Side-chain substitutions in a minibinder against a Clan AA aspartic protease

Our target was a Clan AA aspartic protease from Sulfolobaceae, with this sequence: MRIRAKINDLEDWFTIDTGFSGEIMVNYEIFDKIPFPTFNAGFVCITENECYAAFGKISTLRILGNEINTVVLWIPQLDENLIGEGALIKLGLVINYKDLNVLDP

The starting minibinder had this sequence: NPAGSLVLKFDIDGRDVLVEFTSDRRRFLRSLAKYRRALEKSPKISAAETAESVSLTLALYADWLAQ

Co-folded model of the target and the binder:
């Protein structure tokens, strides 16, 4: 399942991945354009046993008109756009598995 | 938040600058001030970008404390 999300001024498609331990991950194209100094985010696990070195920035995240500040991760080995369940919870959004969409209840 | 602390390690002009997310708010603010000064000295970072970066880091810290 994919949703539209906006990182700062950049909008793209993101895959919902409940196995992702972070809040949001972006590809390099988005990460490079975020106007924030890069920090070392340590190791971040995609699955219980699959962990990668990650870089981080702090940015706004907006979905369906709701906004939070969050750590945005880039994992060079994966280079993917992913949204974790923690981000949806912080935004107050719900996954509708019947219609395969995300709702603002 | 986790028990203990979280450390953000920035590379500013080739130097490590640490911002410590910790329950000791005074220690966090001291590390944030060092971060701000490092950004202010950088020829690659504008005053507006410095202010925005510091503001976002502080907002995230407040969220981290509330967890």
């Amino acid at each position: 399942m994919r949703i539209r999300a906006k990182i700062n001024d950049l909008e793209d498609w993101f895959t919902i991945d409940t196995g992702f331990s972070g809040e949001i991950m972006v590809n390099y194209e988005i990460f490079d354009k975020i106007p924030f100094p890069t920090f070392n985010a340590g190791f971040v696990c995609i699955t219980e046993n699959e962990c990668y070195a990650a870089f981080g920035k702090i940015s706004t995240l907006r979905i369906l008109g709701n906004e939070i500040n969050t750590v945005v991760l880039w994992i060079p080995q994966l280079d993917e756009n992913l949204i974790g369940e923690g981000a949806l919870i912080k935004l107050g959004l719900v996954i509708n598995y019947k219609d395969l969409n995300v709702l603002d209840p | 938040n986790p028990a203990g602390s979280l450390v953000l390690k920035f590379d500013i002009d080739g130097r490590d600058v640490l911002v410590e997310f910790t329950s000791d708010r005074r220690r966090f603010l001291r590390s944030l001030a060092k971060y701000r000064r490092a950004l202010e000295k950088s020829p690659k970072i504008s005053a507006a970008e410095t202010a925005e970066s510091v503001s976002l880091t502080l907002a995230l810290y407040a969220d981290w404390l509330a967890q």

All structures and binding outcomes here were predicted by computation, and none was checked by experiment.

The first design, F10M/L56F, was predicted to bind less avidly than the starting sequence, our initial baseline. F10, on the binder's first strand, had rested against target F36, P37, T38 and F39, while L56, on its second helix, had met target F36 and I58. The variant could not be placed reliably on the target. Losing a flat ring at one site or adding one at the other may have spoiled the fit, but the pair did not tell us which.

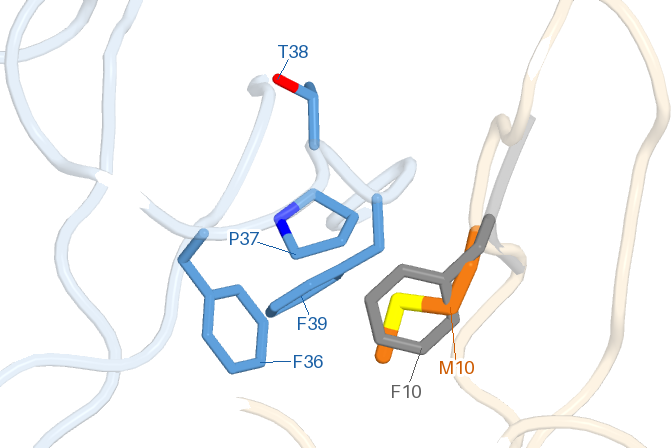
F10M laid onto the earlier pose, with the old side chain gray, the new one orange and target F36, P37, T38 and F39 blue. In every panel, a dashed line is a polar contact in that particular model; some don't hold up in repeat predictions, and the text doesn't count them.

My read on the prediction for L56V was a probable loss in affinity. Valine kept the position hydrophobic, yet no dependable binding arrangement emerged. Being shorter than leucine and branched close to the backbone, it may have failed to reach target F36 and I58.

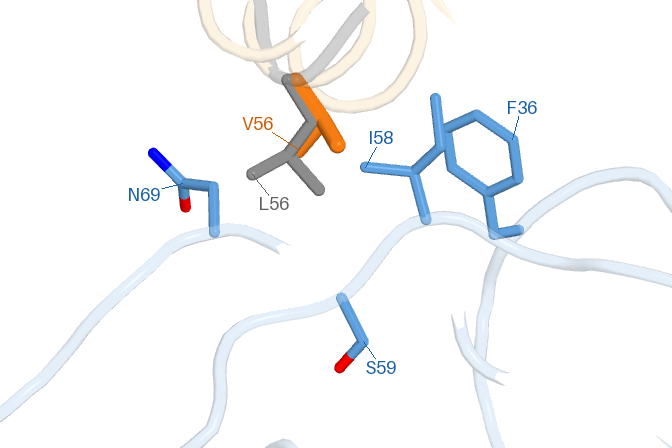
L56V laid onto the earlier pose, near target F36, I58, S59 and N69.

For S53A, the computed binding outlook was negative. The binder's serine had sat against target F36, about a helical turn from position 56, and with alanine the placement of the binder became uncertain. Only a hydroxyl had been removed, and the serine had shown no hydrogen bond to the target, so the contacts did not fully explain this sensitivity.

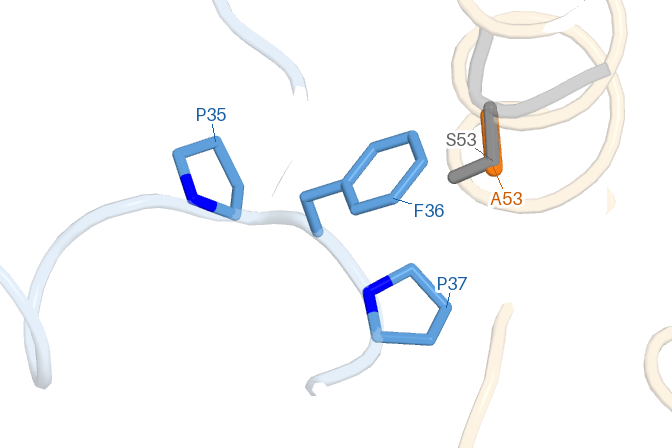
S53A beside target P35, F36 and P37.

Against the baseline, E49R/L60Q lost on predicted affinity. Both sites lay on the binder's second helix, where E49 had only grazed target P35 and F36, while L60 had leaned on target I58 and T70. The variant gave no trustworthy complex. Putting a polar amide in place of a packed leucine was a plausible cost, although the charge reversal could also have contributed.

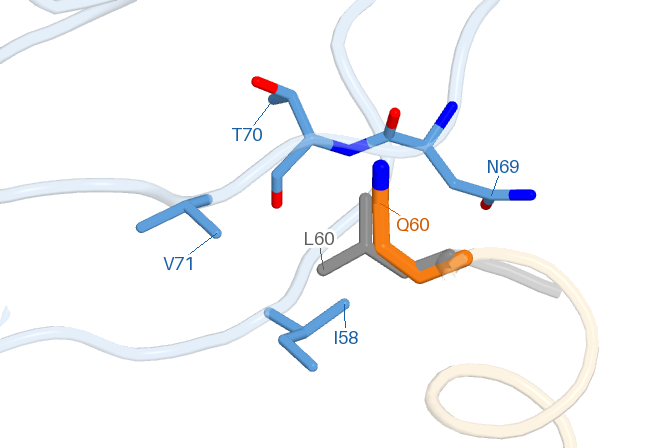
L60Q laid onto the earlier pose, near target I58, N69, T70 and V71.

Next came E49I/S53V, which impaired modelled binding. It put two beta-branched side chains on neighboring turns of the binder helix, where the original residues had faced target F36, and the binding geometry was left unresolved. Crowding of that ring or a less stable helix might have been responsible, but neither substitution was tried alone.

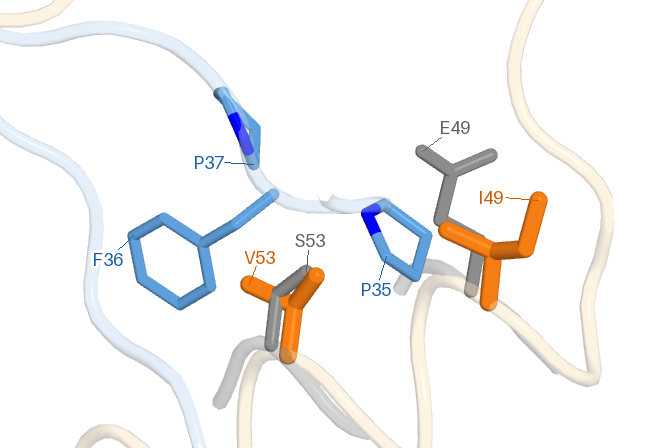
S53V and E49I beside target P35, F36 and P37.

As for S23A, it was expected to bind much like the baseline. This position lay in a binder loop, and neither serine nor alanine kept any lasting contact with the target, which probably explained the indifference. The substitution was not carried forward.

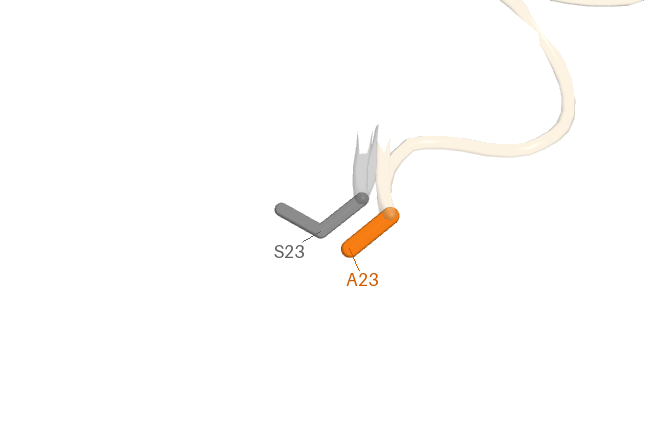
S23A, with no target residue close enough to be drawn.

The L56T design was predicted to bind less avidly than the baseline. Where the binder's leucine had covered target F36 and I58, threonine yielded no convincing fit. Threonine is shaped much like valine, with a hydroxyl in place of a methyl group, so the two designs together suggested that a short, branched side chain served poorly here, whether polar or not.

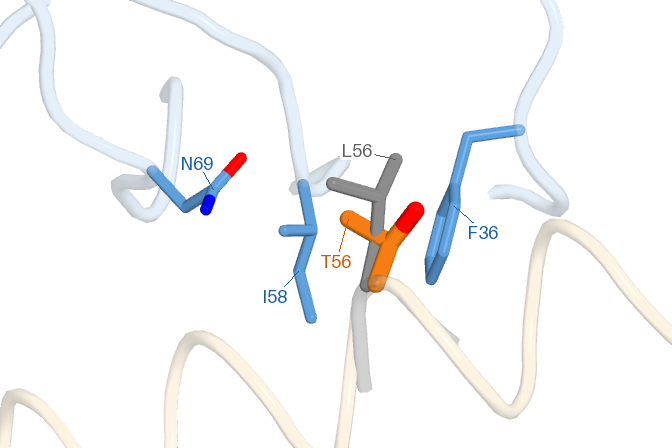
L56T beside target F36, I58 and N69.

I read the computed result for T57D as a probable drop in affinity. The binder's threonine had lain against target I58, and with aspartate the partners found no well-defined arrangement. A likely reason was that a carboxylate prefers water to a hydrocarbon neighbor, and it lacks the methyl group that threonine could offer.

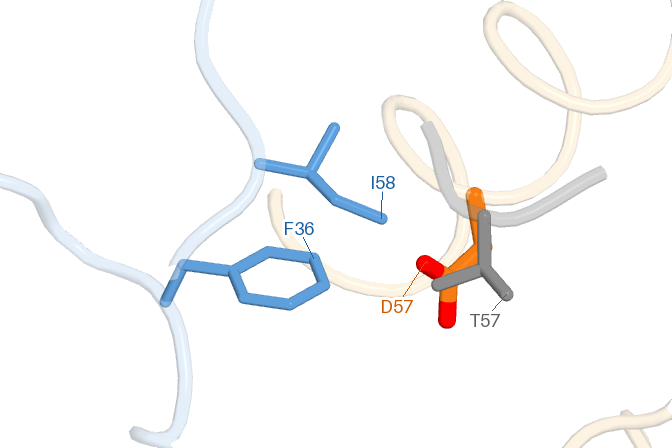
T57D beside target F36 and I58.

The predicted binding outlook for A59G was strongly positive, and this design became the baseline. Position 59, on the binder's second helix, only brushed target N69 before and after, so the changes appeared elsewhere. Binder D11 gained a backbone-to-backbone hydrogen bond with target T38, binder Y35 settled on target P37, and binder E52 met target F36. Meanwhile, binder F10 and S53 lost their packing against that same phenylalanine. Glycine usually costs a helix some stability, but removing the methyl group may have let the whole binder seat itself differently. The local contact alone did not account for so large a gain.

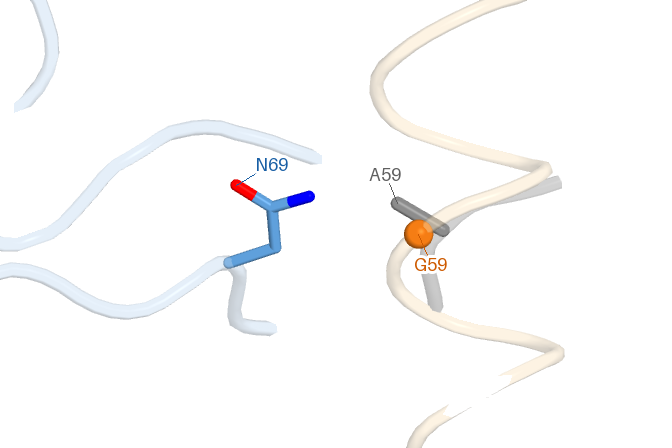
A59G beside target N69.

Against this new baseline, L56Y lost heavily on predicted affinity. The binder's leucine had been nestled among target F36, I58 and S59, and the tyrosine variant could not be positioned with any certainty. Its ring was probably too bulky. Taken with valine, threonine and the earlier pair containing phenylalanine, this pointed to a site that suited leucine's particular length and shape.

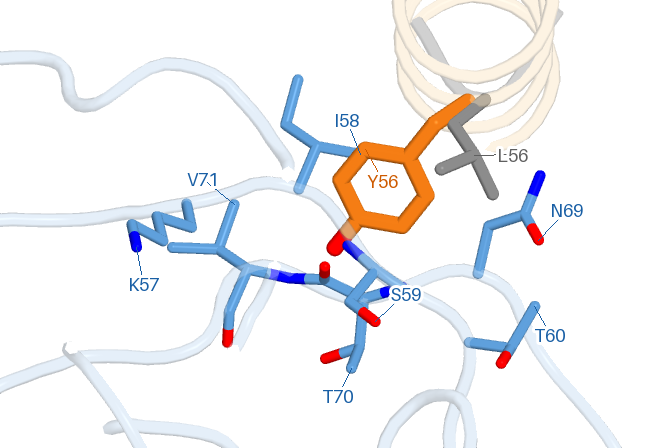
L56Y laid onto the earlier pose, near target residues including I58, S59, N69 and T70.

We turn to I45Y, which improved modelled binding and joined A59G in the baseline. In this binder loop, isoleucine had made no persistent contact with the target, whereas tyrosine reached target F36 and P37. Aromatic rings sit well against both phenylalanine and proline, so the longer side chain plausibly extended the interface. Binder E49 also gained packing against target P35, and binder L56 against target N69, while binder L60 let go of target T70.

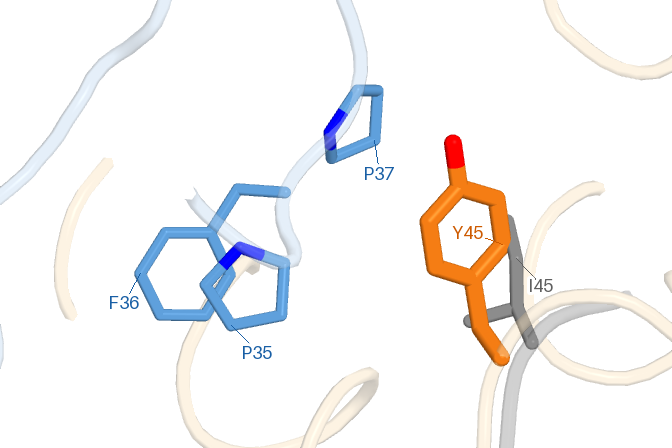
I45Y beside target P35, F36 and P37.

As for E52N/D63G, it was predicted to bind far more loosely than the baseline. On the binder's second helix, E52 had rested on target F36, but asparagine merely skimmed target P35. Binder D63 had lightly touched target N69 and K90, and glycine kept no regular contact. The backbone hydrogen bond from binder D11 to target T38 disappeared, as did the packing of binder Y45 on target F36 and binder E49 on target P35. Binder F10 and L60 regained target F36 and T70, respectively, evidently without making up the difference. Either substitution could have driven the shift.

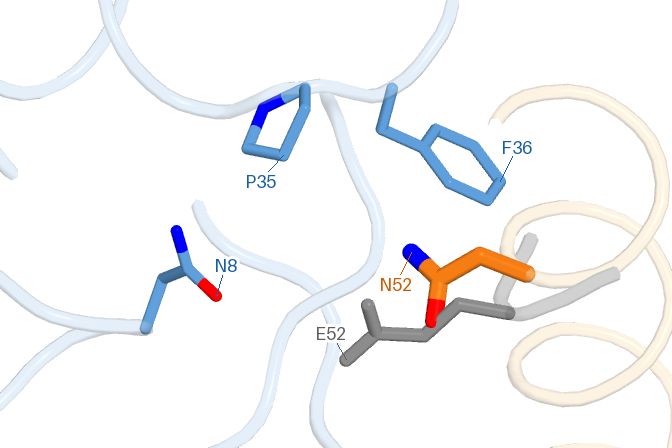
E52N beside target N8, P35 and F36.

The D63I design was expected to bind much less avidly than the baseline. Aspartate and isoleucine both made only glancing contact with target N69 and K90, so the contacts did not explain the loss. One possibility was a longer-range attraction between the binder's negative charge and the target's lysine, which would also fit the preceding design, where glycine removed that charge.

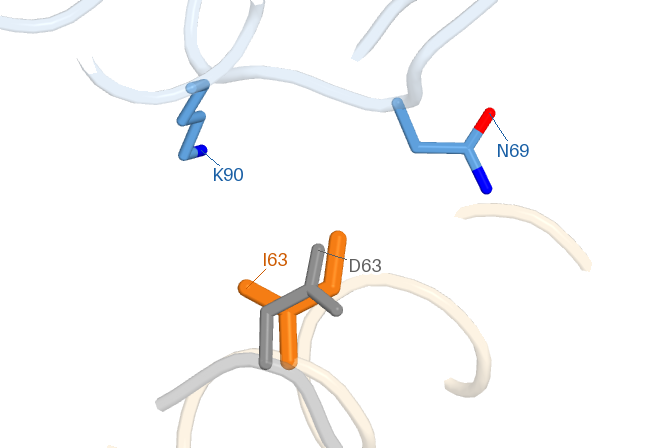
D63I beside target N69 and K90.

My read on E52G/G59Y was a large predicted loss in affinity. It stripped away the binder side chain that had lain on target F36 and put a large ring where glycine had approached target N69. No credible bound arrangement remained. Since even alanine had fared worse than glycine at binder position 59, crowding by tyrosine seemed likely, though a new glycine at 52 could also have loosened the helix.

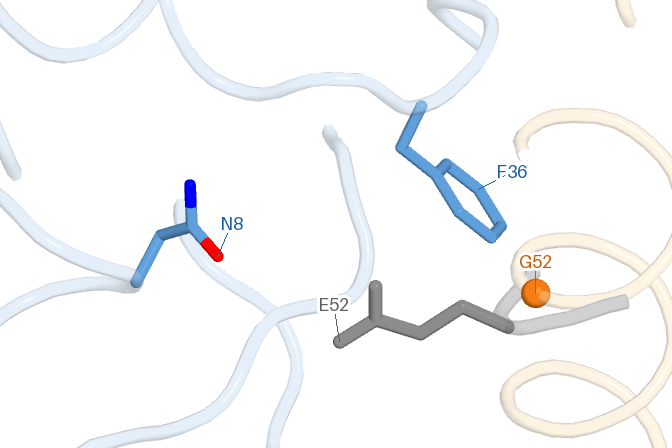
E52G beside target N8 and F36.

For E52L, the computed outlook was about neutral, and the baseline kept its glutamate. Leucine lay against target F36 just as glutamate had. This suggested that binder position 52 worked mainly through the carbon portion of its side chain, with little need for the charge. It was also consistent with the losses in the pairs that shortened this residue to asparagine or glycine.

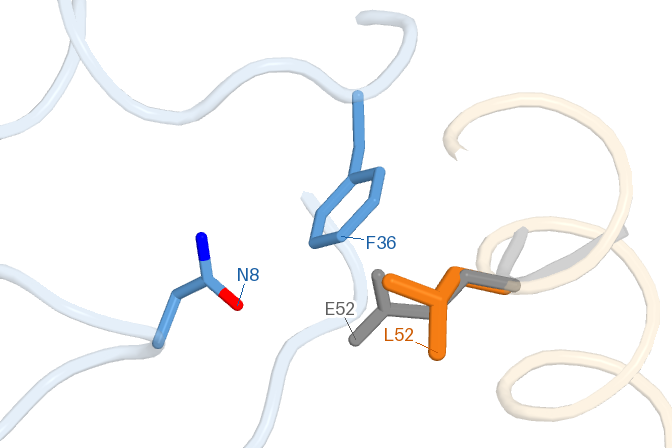
E52L beside target N8 and F36.

Against the baseline, I12Y lost by a wide margin on predicted affinity. The isoleucine, on the binder's first strand, had scarcely reached target P37, yet tyrosine left the complex poorly defined. So faint a contact offered little explanation. The larger ring might have disturbed the binder's own packing, or the neighboring backbone hydrogen bond from binder D11 to target T38.

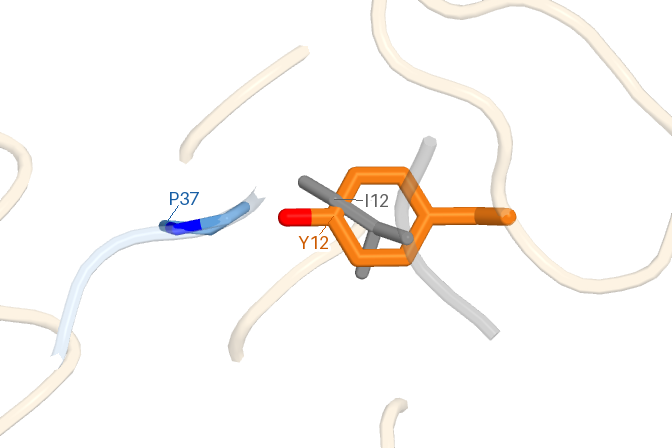
I12Y beside target P37.

Next came K9P/E49V, which improved predicted binding, and both substitutions entered the baseline. On the binder strand, proline preserved the backbone hydrogen bond that lysine had made with target N40 and added packing against that residue. Proline has no amide hydrogen to donate, but its carbonyl can still accept a bond. On the binder helix, glutamate had packed against target P35, and valine covered both P35 and F36, a sensible match for a nonpolar patch. In exchange, binder Y45 lost its packing on target F36, and binder L56 its packing on target I58 and N69. Both new residues gained contact, and neither could take the credit alone.

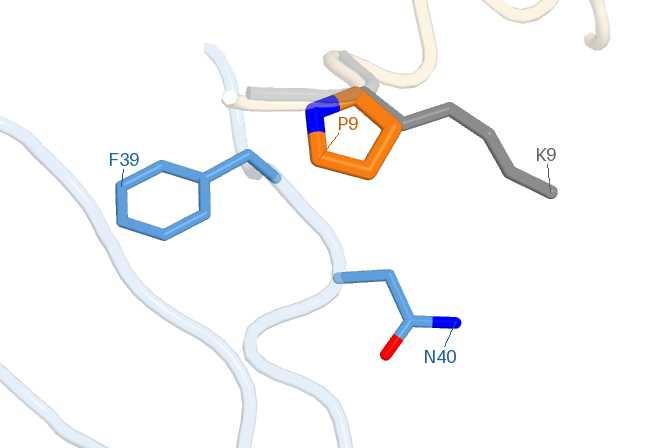
K9P beside target F39 and N40.

As for L60V, it was modelled as binding about as tightly as the baseline and was not kept. The binder's leucine had met target I58 and T70, while valine met N69 and T70. Binder L56 recovered its packing on target N69, but binder F10 lost target T38 and I58. The smaller hydrophobic residue apparently redistributed the contacts with little net effect.

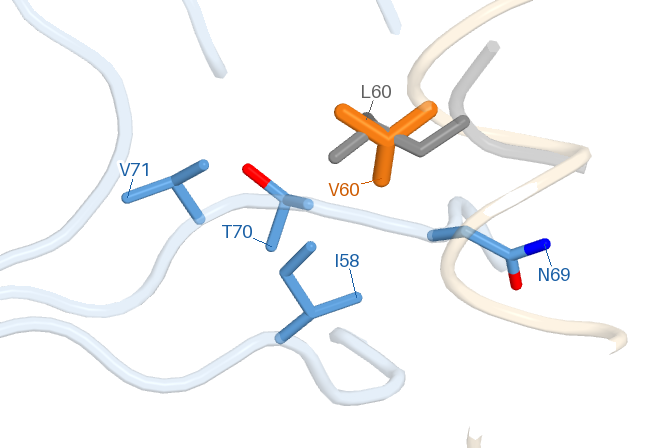
L60V beside target I58, N69, T70 and V71.

The L39V design was predicted to bind much as the baseline did, so leucine stayed. From the binder's first helix, either side chain reached target P37. That proline seemed to need a nonpolar neighbor here without distinguishing much between these two sizes.

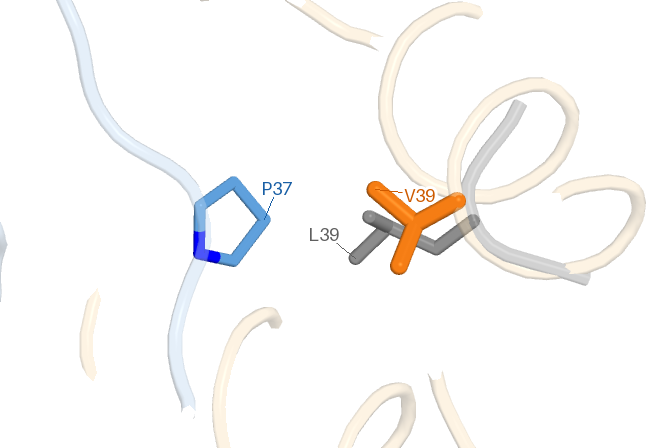
L39V beside target P37.

The best design overall therefore carried K9P/I45Y/E49V/A59G. It had a confidently modelled interface and was predicted to bind far better than the start. Its sequence was: NPAGSLVLPFDIDGRDVLVEFTSDRRRFLRSLAKYRRALEKSPKYSAAVTAESVSLTLGLYADWLAQ

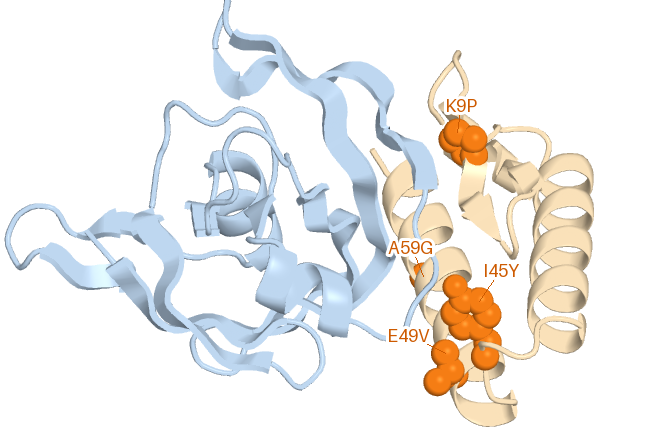
The whole final complex, with the target pale blue, the binder pale orange and the side chains changed by K9P/I45Y/E49V/A59G as orange spheres.

So what did this target want from a binder? The predictions favored a strand that paired with the target's backbone, binder P9 with target N40 and binder D11 with target T38. Hydrophobic side chains accompanied that pairing, with binder L8 on target F39 and the ring of binder F10 across target P37, T38, F39 and I58. They also favored generous cover for the target loop from P35 to P37. Binder Y35, L39 and Y45 surrounded target P37, binder V49 met target P35 and F36, and binder E52, S53 and L56 gathered around F36. Further along, binder L56 made a backbone hydrogen bond to target N69, while binder T57 and L60 covered target I58, with L60 also reaching target T70.

On the binder, the predictions preferred tyrosine at 45, serine at 53, leucine at 56, threonine at 57, glycine at 59 and aspartate at 63, with proline at 9 and valine at 49 supported as a pair. They tolerated leucine or valine at 39 and 60, and glutamate or leucine at 52. They argued against shorter or aromatic side chains at 56, a negative charge at 57, tyrosine at 12, added bulk at 59 and replacing the acid at 63, even though those last three positions hardly touched the target.